# Mutating a nanobody against a MutS-like domain

The target is the DNA mismatch repair protein MutS-like N-terminal domain-containing protein from Bacteroidota: MKKNPINKEHYKSFRTIRNKYPGAVVLLKLAGDYTAFGDHAAIIHRLTGHCLSTLPGIGTICSFSFAETDSILHKLVKAGHKVALCEPLEKL

The starting nanobody, numbered sequentially rather than by an antibody scheme, is: QVQLQESGGGLVQPGGSLRLSCSASGSIFRIYLMGWYRQALGKQRELVANIFSSGRAFYIDSVKGRFTISRDNAKNMVYLQMNSLKPEDTAVYFCNAYDIPGAGVAVLDQYWGQGTQVTVSS

The two are predicted to dock like this:
Amino acid sequence: MKKNPINKEHYKSFRTIRNKYPGAVVLLKLAGDYTAFGDHAAIIHRLTGHCLSTLPGIGTICSFSFAETDSILHKLVKAGHKVALCEPLEKL
Amino acid sequence: QVQLQESGGGLVQPGGSLRLSCSASGSIFRIYLMGWYRQALGKQRELVANIFSSGRAFYIDSVKGRFTISRDNAKNMVYLQMNSLKPEDTAVYFCNAYDIPGAGVAVLDQYWGQGTQVTVSS
């Protein structure tokens, strides 16, 4: 429960949203955290110092809690990035 | 569409004060983040301050202690109180807002005002 694994469907969601909004840093809402993938995770790490992780079959990710969201969004916006917040619309 | 309108700019002496206001209107769902940017002649637009719907505010270092951002969520208003103004604060000040269009995949749609001139001159 506390650490639901990030899986291939989450990665597919990221790719779908990235393709639809190619200029935006994508933040996917997963189990109490936001997660960025790939080069978007690298952007978060560079701007905020949040740690990167690597998952087999998925690649680089960066996750952060909802409590940190305002600070991280401020840094992204200050750096000139557009942001896509992917809130859950659908029940799984 | 969200429409933003700034007011409160003007000419002021160094050490003076101005209060900028910005109202958001139109097809608004929920404004998550409002802020102020400024653009001096020949320079790129830079962030000055942001304020989230929570009331949490962030400032660039050059204005900390001198500027205060605040917002009225019920009226979709944001304010910038500018005290101890310096010539280097001279710029066009732009209101900015991010609206979150409903639940689900929400791209933060960014909206800009037309700007209000602030001139600090001795």

Nothing here is measured: every structure and every effect on binding is a model's prediction.

1. The nanobody's Y32, in CDR1, hydrogen-bonds to target D70 and rests against target L73, while its Y98, in CDR3, lies on target V77. Is binding lost with Y32F and Y98E? Yes, predicted binding declines, and the starting design remains the current lead. The variant cannot be placed reliably on the target. Removing a hydrogen-bonding hydroxyl could hurt, as could putting a charge beside a valine.

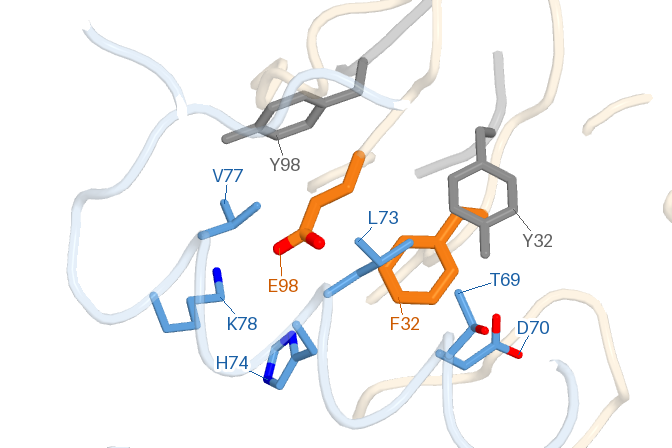
Y32F and Y98E with target D70, L73 and V77, old side chains in gray, new ones in orange and target residues in blue. In every panel, a dashed line is a polar contact in that particular model; the description keeps to bonds found in a majority of the models.

2. F58, in the nanobody's CDR2, covers target D70, S71 and H74. Its L108, in CDR3, touches target V83 and L85 and pairs backbones with V83. Up, down, or flat: predicted binding after F58A and L108F? Down, so both are dropped. No trustworthy complex emerges. One mutation removes a broad ring and the other adds bulk, and we cannot separate their costs.

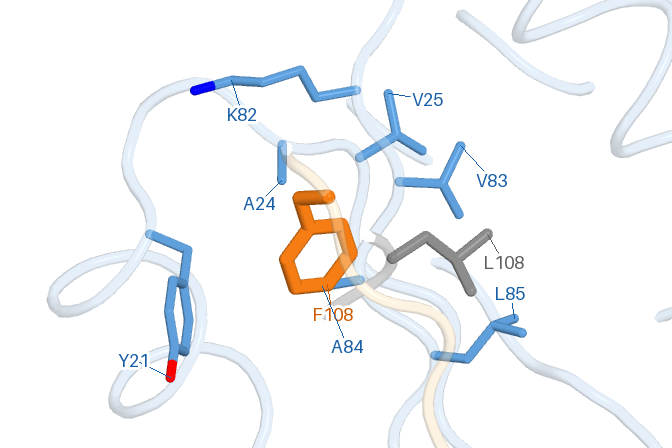
L108F near target V83 and L85, with the variant laid onto the earlier design's pose.

3. The nanobody's S54, in CDR2, hydrogen-bonds to target D70, and its Y98 still meets target V77. Tell me whether S54D with Y98E affects how the nanobody binds. It seems to: predicted binding weakens, and the lead stands. The binding geometry is uncertain, but an aspartate facing D70 would be expected to repel it, and the glutamate may share the blame.

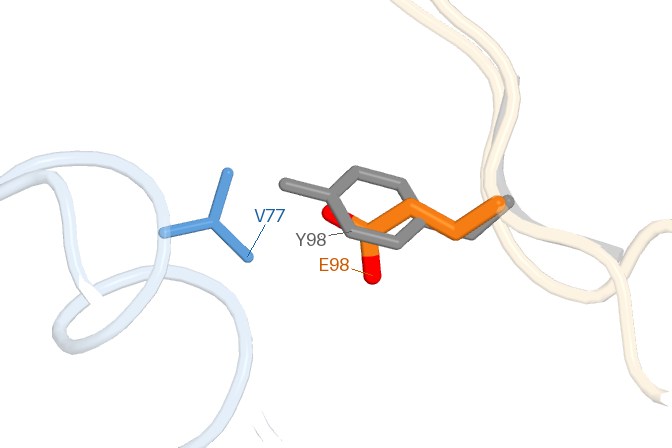
Y98E beside target V77, with the variant laid onto the earlier design's pose.

4. In CDR3, G104 only grazes target E87, P88 and L89, while A106 makes a backbone hydrogen bond with target L85. Is complex formation favoured or disfavoured by G104P and A106G? Favoured, the model predicts, and this variant becomes the current lead. P104 bonds backbone to backbone with target E87 and touches target L92, and G106 keeps the bond to L85. The nanobody's V105 also gains contact with target Y21, and its L108 with target L73. Perhaps the pair shapes the loop to follow the target's strand further.

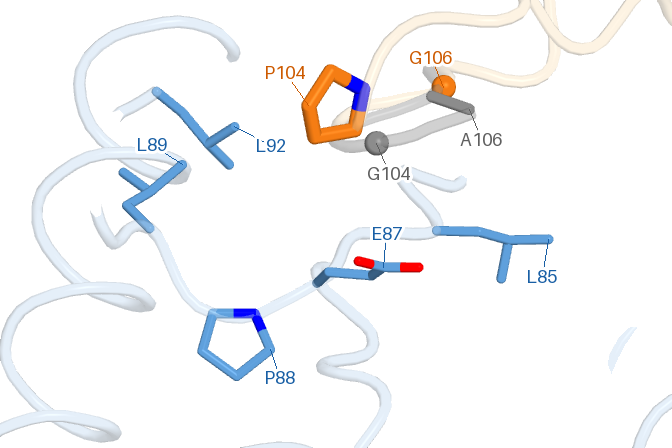
G104P and A106G with target L85, E87 and L92.

5. R56, in CDR2, only skims target A67, D70 and S71, whereas the nanobody's P104 holds target E87 and L92. Is binding lost with R56K and P104R? Yes, predicted binding declines, and neither is kept. The model finds no dependable placement. An arginine near E87 looks attractive, but it may cost the loop the shape that proline gives it.

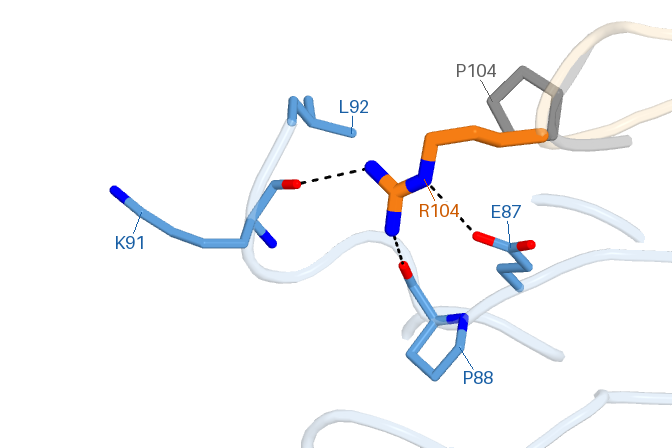
P104R near target E87, P88, K91 and L92.

6. The nanobody's V105 nestles against target I17, Y21 and C86. Up, down, or flat: predicted binding after V105L? Flat, so valine stays. Leucine reaches the same residues, while the nanobody's P104 loses target L92 and its L108 loses target L73. This nonpolar patch apparently accepts either side chain without rewarding the extra carbon.

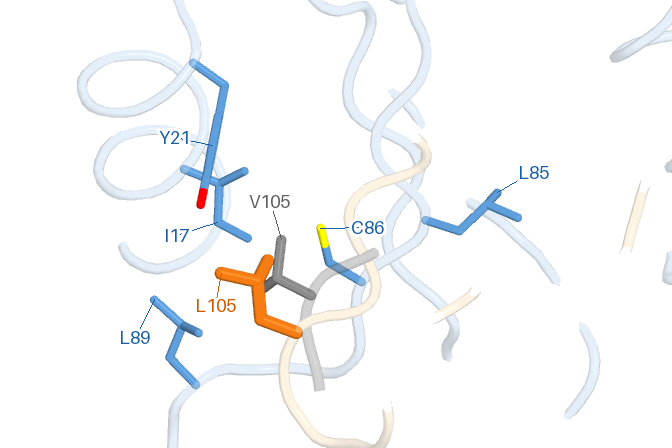
V105L against target I17, Y21 and C86.

7. The nanobody's R56 sits at the fringe of target A67, D70 and S71. Its L108 contacts target L73, V83 and L85 and bonds to the V83 backbone. Tell me whether R56Y with L108G affects binding. It seems to: predicted binding weakens sharply, and the lead is unchanged. No credible complex is found. Glycine would leave a nonpolar hollow unfilled, though the tyrosine may also contribute.

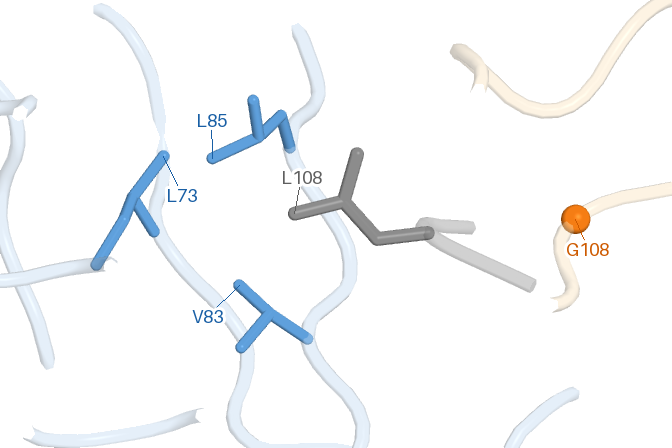
L108G with target L73, V83 and L85, the variant laid onto the earlier design's pose.

8. P101, in CDR3, has no lasting contact with the target. Is complex formation favoured or disfavoured by P101S? Favoured in the prediction, and serine joins the current lead. It makes no lasting contact either, but the nanobody's P104 now touches target L89 and its L108 leaves target L85. These shifts do not explain the gain; releasing a proline's constraint may let the loop settle better.

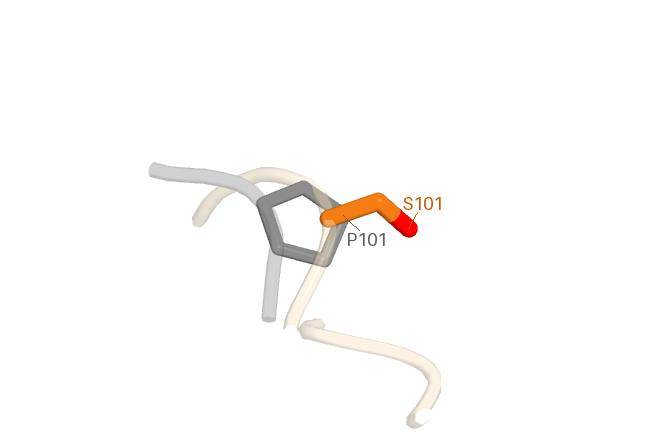
P101S, with no target residue close enough to be drawn.

9. The nanobody's Y98 leans on target V77. Is binding lost with Y98H? No, it is predicted to improve, and this variant takes the lead. Histidine touches the same valine, so the contacts leave the gain unexplained. A smaller ring may fit more comfortably while still offering a flat face, which the glutamate tried earlier lacks.

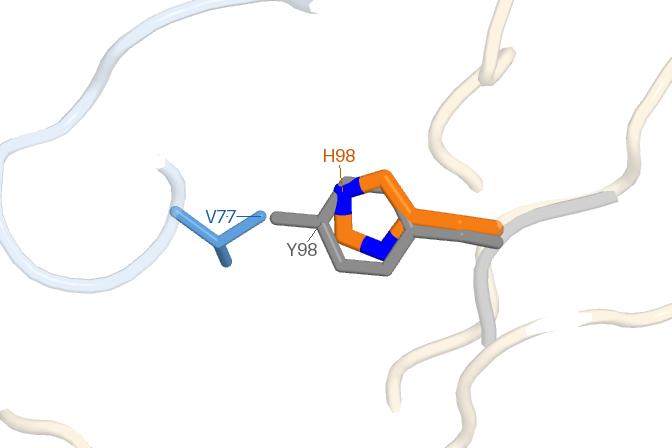
Y98H beside target V77.

10. The nanobody's F58 spreads across D70, S71 and H74 on the target's helix. Up, down, or flat: predicted binding after F58N? Far down, and phenylalanine stays. Asparagine reaches only H74. The nanobody's framework residue L47 also loses target K78, and its P104 loses target L89. The helix seems to need a broad ring here, consistent with the earlier variant containing F58A.

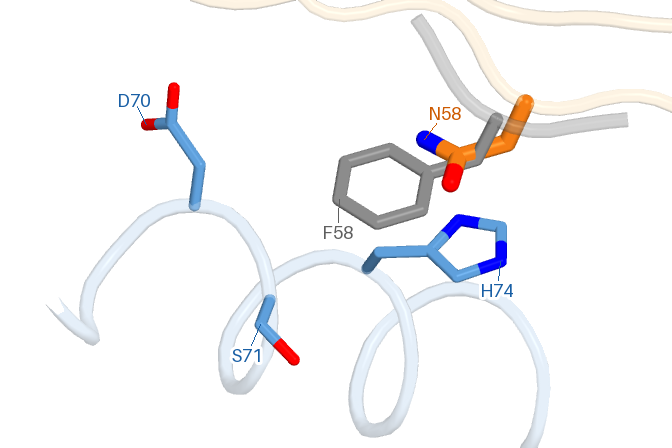
F58N with target D70, S71 and H74.

11. The nanobody's L108 now touches target L73 and V83 and keeps its backbone bond with V83. Tell me whether L108I affects binding. It seems to: predicted binding weakens greatly, so leucine remains. The model cannot settle on a complex. Isoleucine matches leucine in size but branches nearer the backbone, which suggests that shape matters here as well as hydrophobicity.

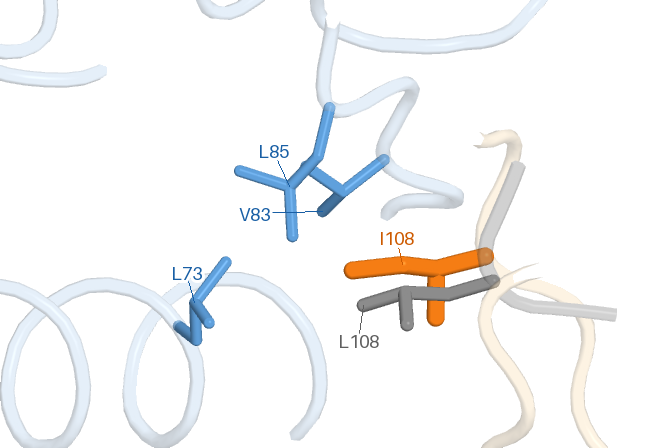
L108I with target L73, V83 and L85.

12. In CDR3, A103 makes no steady target contact, and G106 pairs backbones with target L85. Is complex formation favoured or disfavoured by A103G and G106A? Neither; predicted formation is about the same, and the lead stands. G103 stays clear of the target, A106 retains the bond, and the nanobody's P104 trades target L89 for L92. Position 106 works through its backbone, so either small residue may serve.

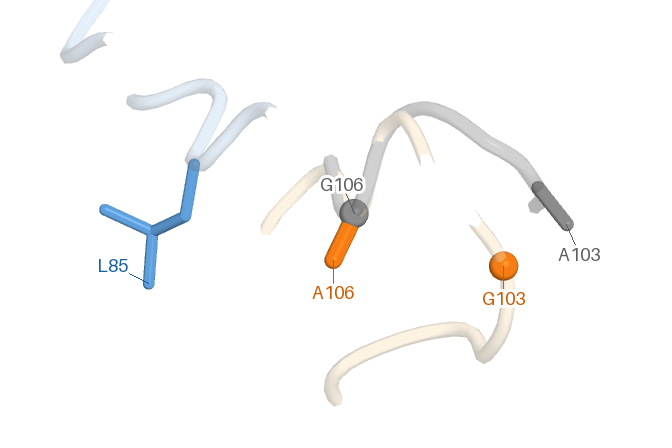
G106A and A103G, with target L85.

13. N50, in CDR2, hydrogen-bonds to target H74, and the nanobody's L108 bridges target L73 and V83. Is binding lost with N50S and L108D? Yes, predicted binding declines steeply, and both are discarded. S50 scarcely reaches H74, while D108 keeps its contact and backbone bond with V83 but loses L73. The nanobody's Y32 also loses its bond to target D70, and its L47 leaves target K78. Serine may be too short, and aspartate is probably ill suited to nonpolar neighbours.

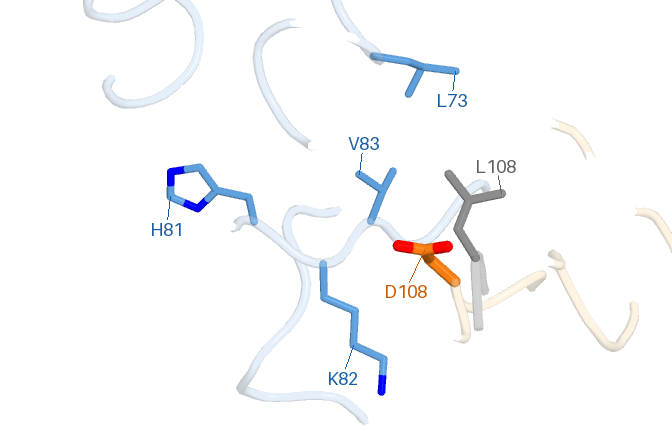
L108D with target L73, H81, K82 and V83.

14. The nanobody's L108 again starts against target L73 and V83. Up, down, or flat: predicted binding after L108F alone? Down, and the current lead keeps leucine. The ring preserves the backbone bond and the L73 contact but exchanges its contact with V83 for target L85, while the nanobody's P104 loses target L89. As with isoleucine, being nonpolar does not appear to be enough.

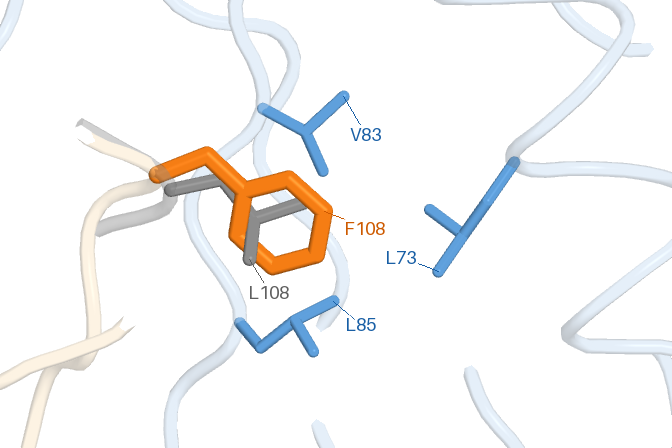
L108F with target L73, V83 and L85.

15. L33, in CDR1, rests on target V77, while the nanobody's A103 stays off the target. Tell me whether L33I with A103G affects binding. It seems to: predicted binding improves, and both enter the current lead. I33 only brushes V77, G103 has no steady contact, and the nanobody's P104 loses target L89. The contacts do not account for the gain, and neither mutation has been tried alone.

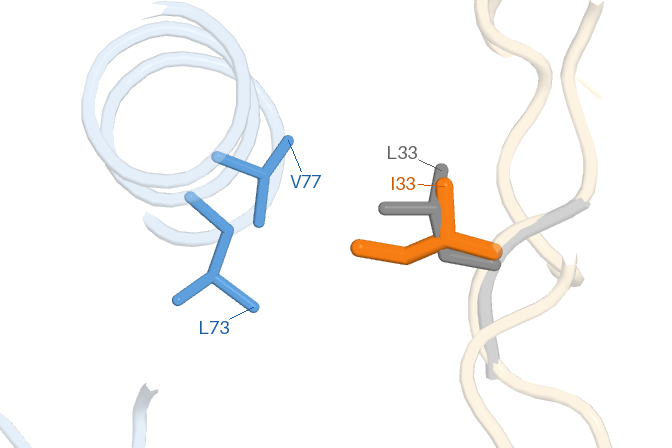
L33I near target L73 and V77.

16. The nanobody's Y32 hydrogen-bonds to target D70 and touches target L73, and its G106 bonds to the target L85 backbone. Is complex formation favoured or disfavoured by Y32R and G106P? Disfavoured, by prediction, so neither is carried forward. R32 forms a salt bridge with D70 and retains L73, P106 keeps the backbone bond, and the nanobody's V107 gains target A84. However, its I100 loses target L85 and its P104 loses the bond to target E87. Disturbing CDR3 may cost more than the salt bridge repays.

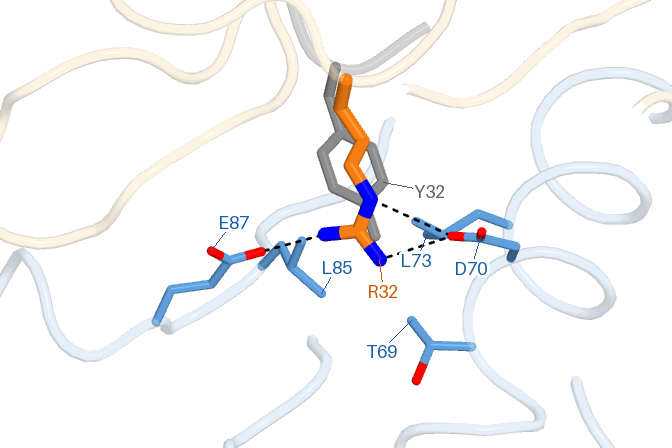
Y32R with target D70, L73, L85 and E87.

17. F52, in CDR2, lies against target D70, L73 and H74. Is binding lost with F52Y? Yes, predicted binding declines markedly, and phenylalanine stays. Tyrosine keeps those contacts and adds a hydrogen bond to the H74 backbone, but the nanobody's N50 loses its own bond to H74. Accommodating the hydroxyl probably upsets a close fit, so an added hydrogen bond need not be a net gain.

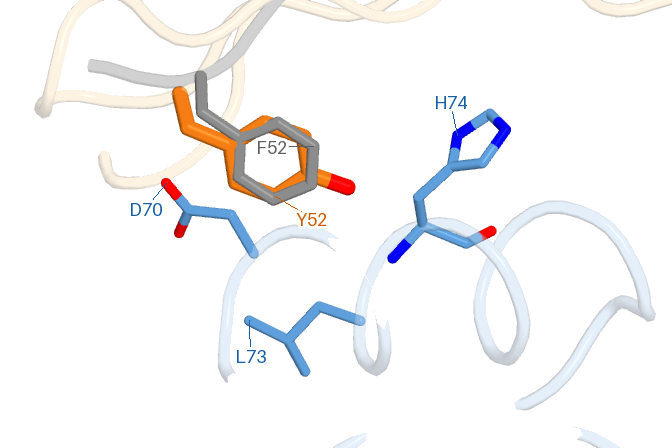
F52Y against target D70, L73 and H74.

18. The nanobody's R56 has only glancing contact with target A67, D70 and S71. Tell me, up, down, or flat: predicted binding after R56K alone? Flat, and arginine is retained. Lysine just grazes D70, and either positive side chain seems acceptable at this edge. That points to P104R as the likelier cause of the decline in variant 5, although the lead has changed since.

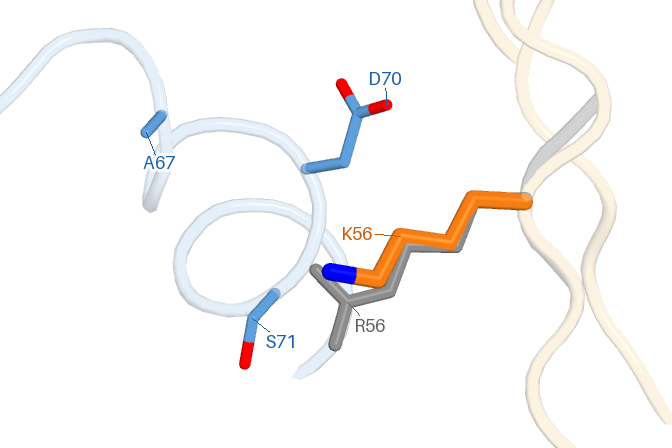
R56K near target A67, D70 and S71.

19. F29 and I31, in CDR1, make no persistent contact with the target. Tell me whether F29N with I31L affects binding. It seems to: predicted binding improves, and this variant becomes the current lead. Neither new residue holds a steady contact, so the interface offers no explanation. An effect on the shape of CDR1 is possible, but we cannot credit either mutation separately.

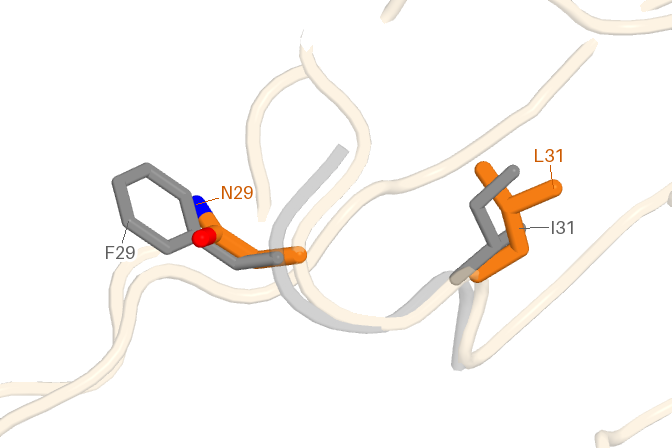
F29N and I31L, with no target residue close enough to be drawn.

That variant is the best overall, with a confidently modelled interface and far better predicted binding than the start. It carries F29N, I31L, L33I, Y98H, P101S, A103G, G104P and A106G: QVQLQESGGGLVQPGGSLRLSCSASGSINRLYIMGWYRQALGKQRELVANIFSSGRAFYIDSVKGRFTISRDNAKNMVYLQMNSLKPEDTAVYFCNAHDISGGPVGVLDQYWGQGTQVTVSS

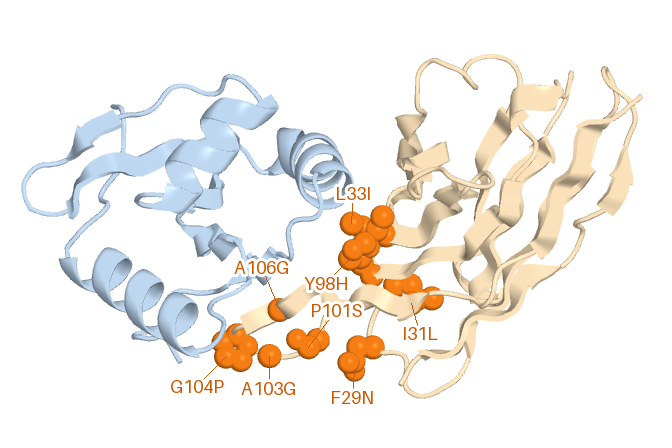
The final complex, target in pale blue and nanobody in pale orange, with side chains that differ from the start as orange spheres.

So what does this target want? Along its helix from D70 to K78, the predictions favour phenylalanines at nanobody positions 52 and 58, with N50 and S54 as neutral hydrogen-bond partners for target H74 and D70. Target V77 is met by the nanobody's I33 and H98, where histidine does better than tyrosine. The nanobody's L47 touches target K78, and its Y32 ends up against target L73 and L85.

Along the target's strand and the loop after it, they favour a CDR3 that pairs by its backbone: L108 with target V83, a small residue at 106 with target L85, and P104 with target E87. Position 105 takes valine or leucine against target I17, Y21 and C86, whereas 108 prefers leucine to every replacement tried. Loop residues off the interface are also worth varying.

The predictions argue against a hydroxyl on the ring at 52, a small side chain at 58, and isoleucine or phenylalanine at 108. Less certainly, because these mutations come only in pairs, they discourage acids at 54, 98 and 108, arginine at 104 and proline at 106.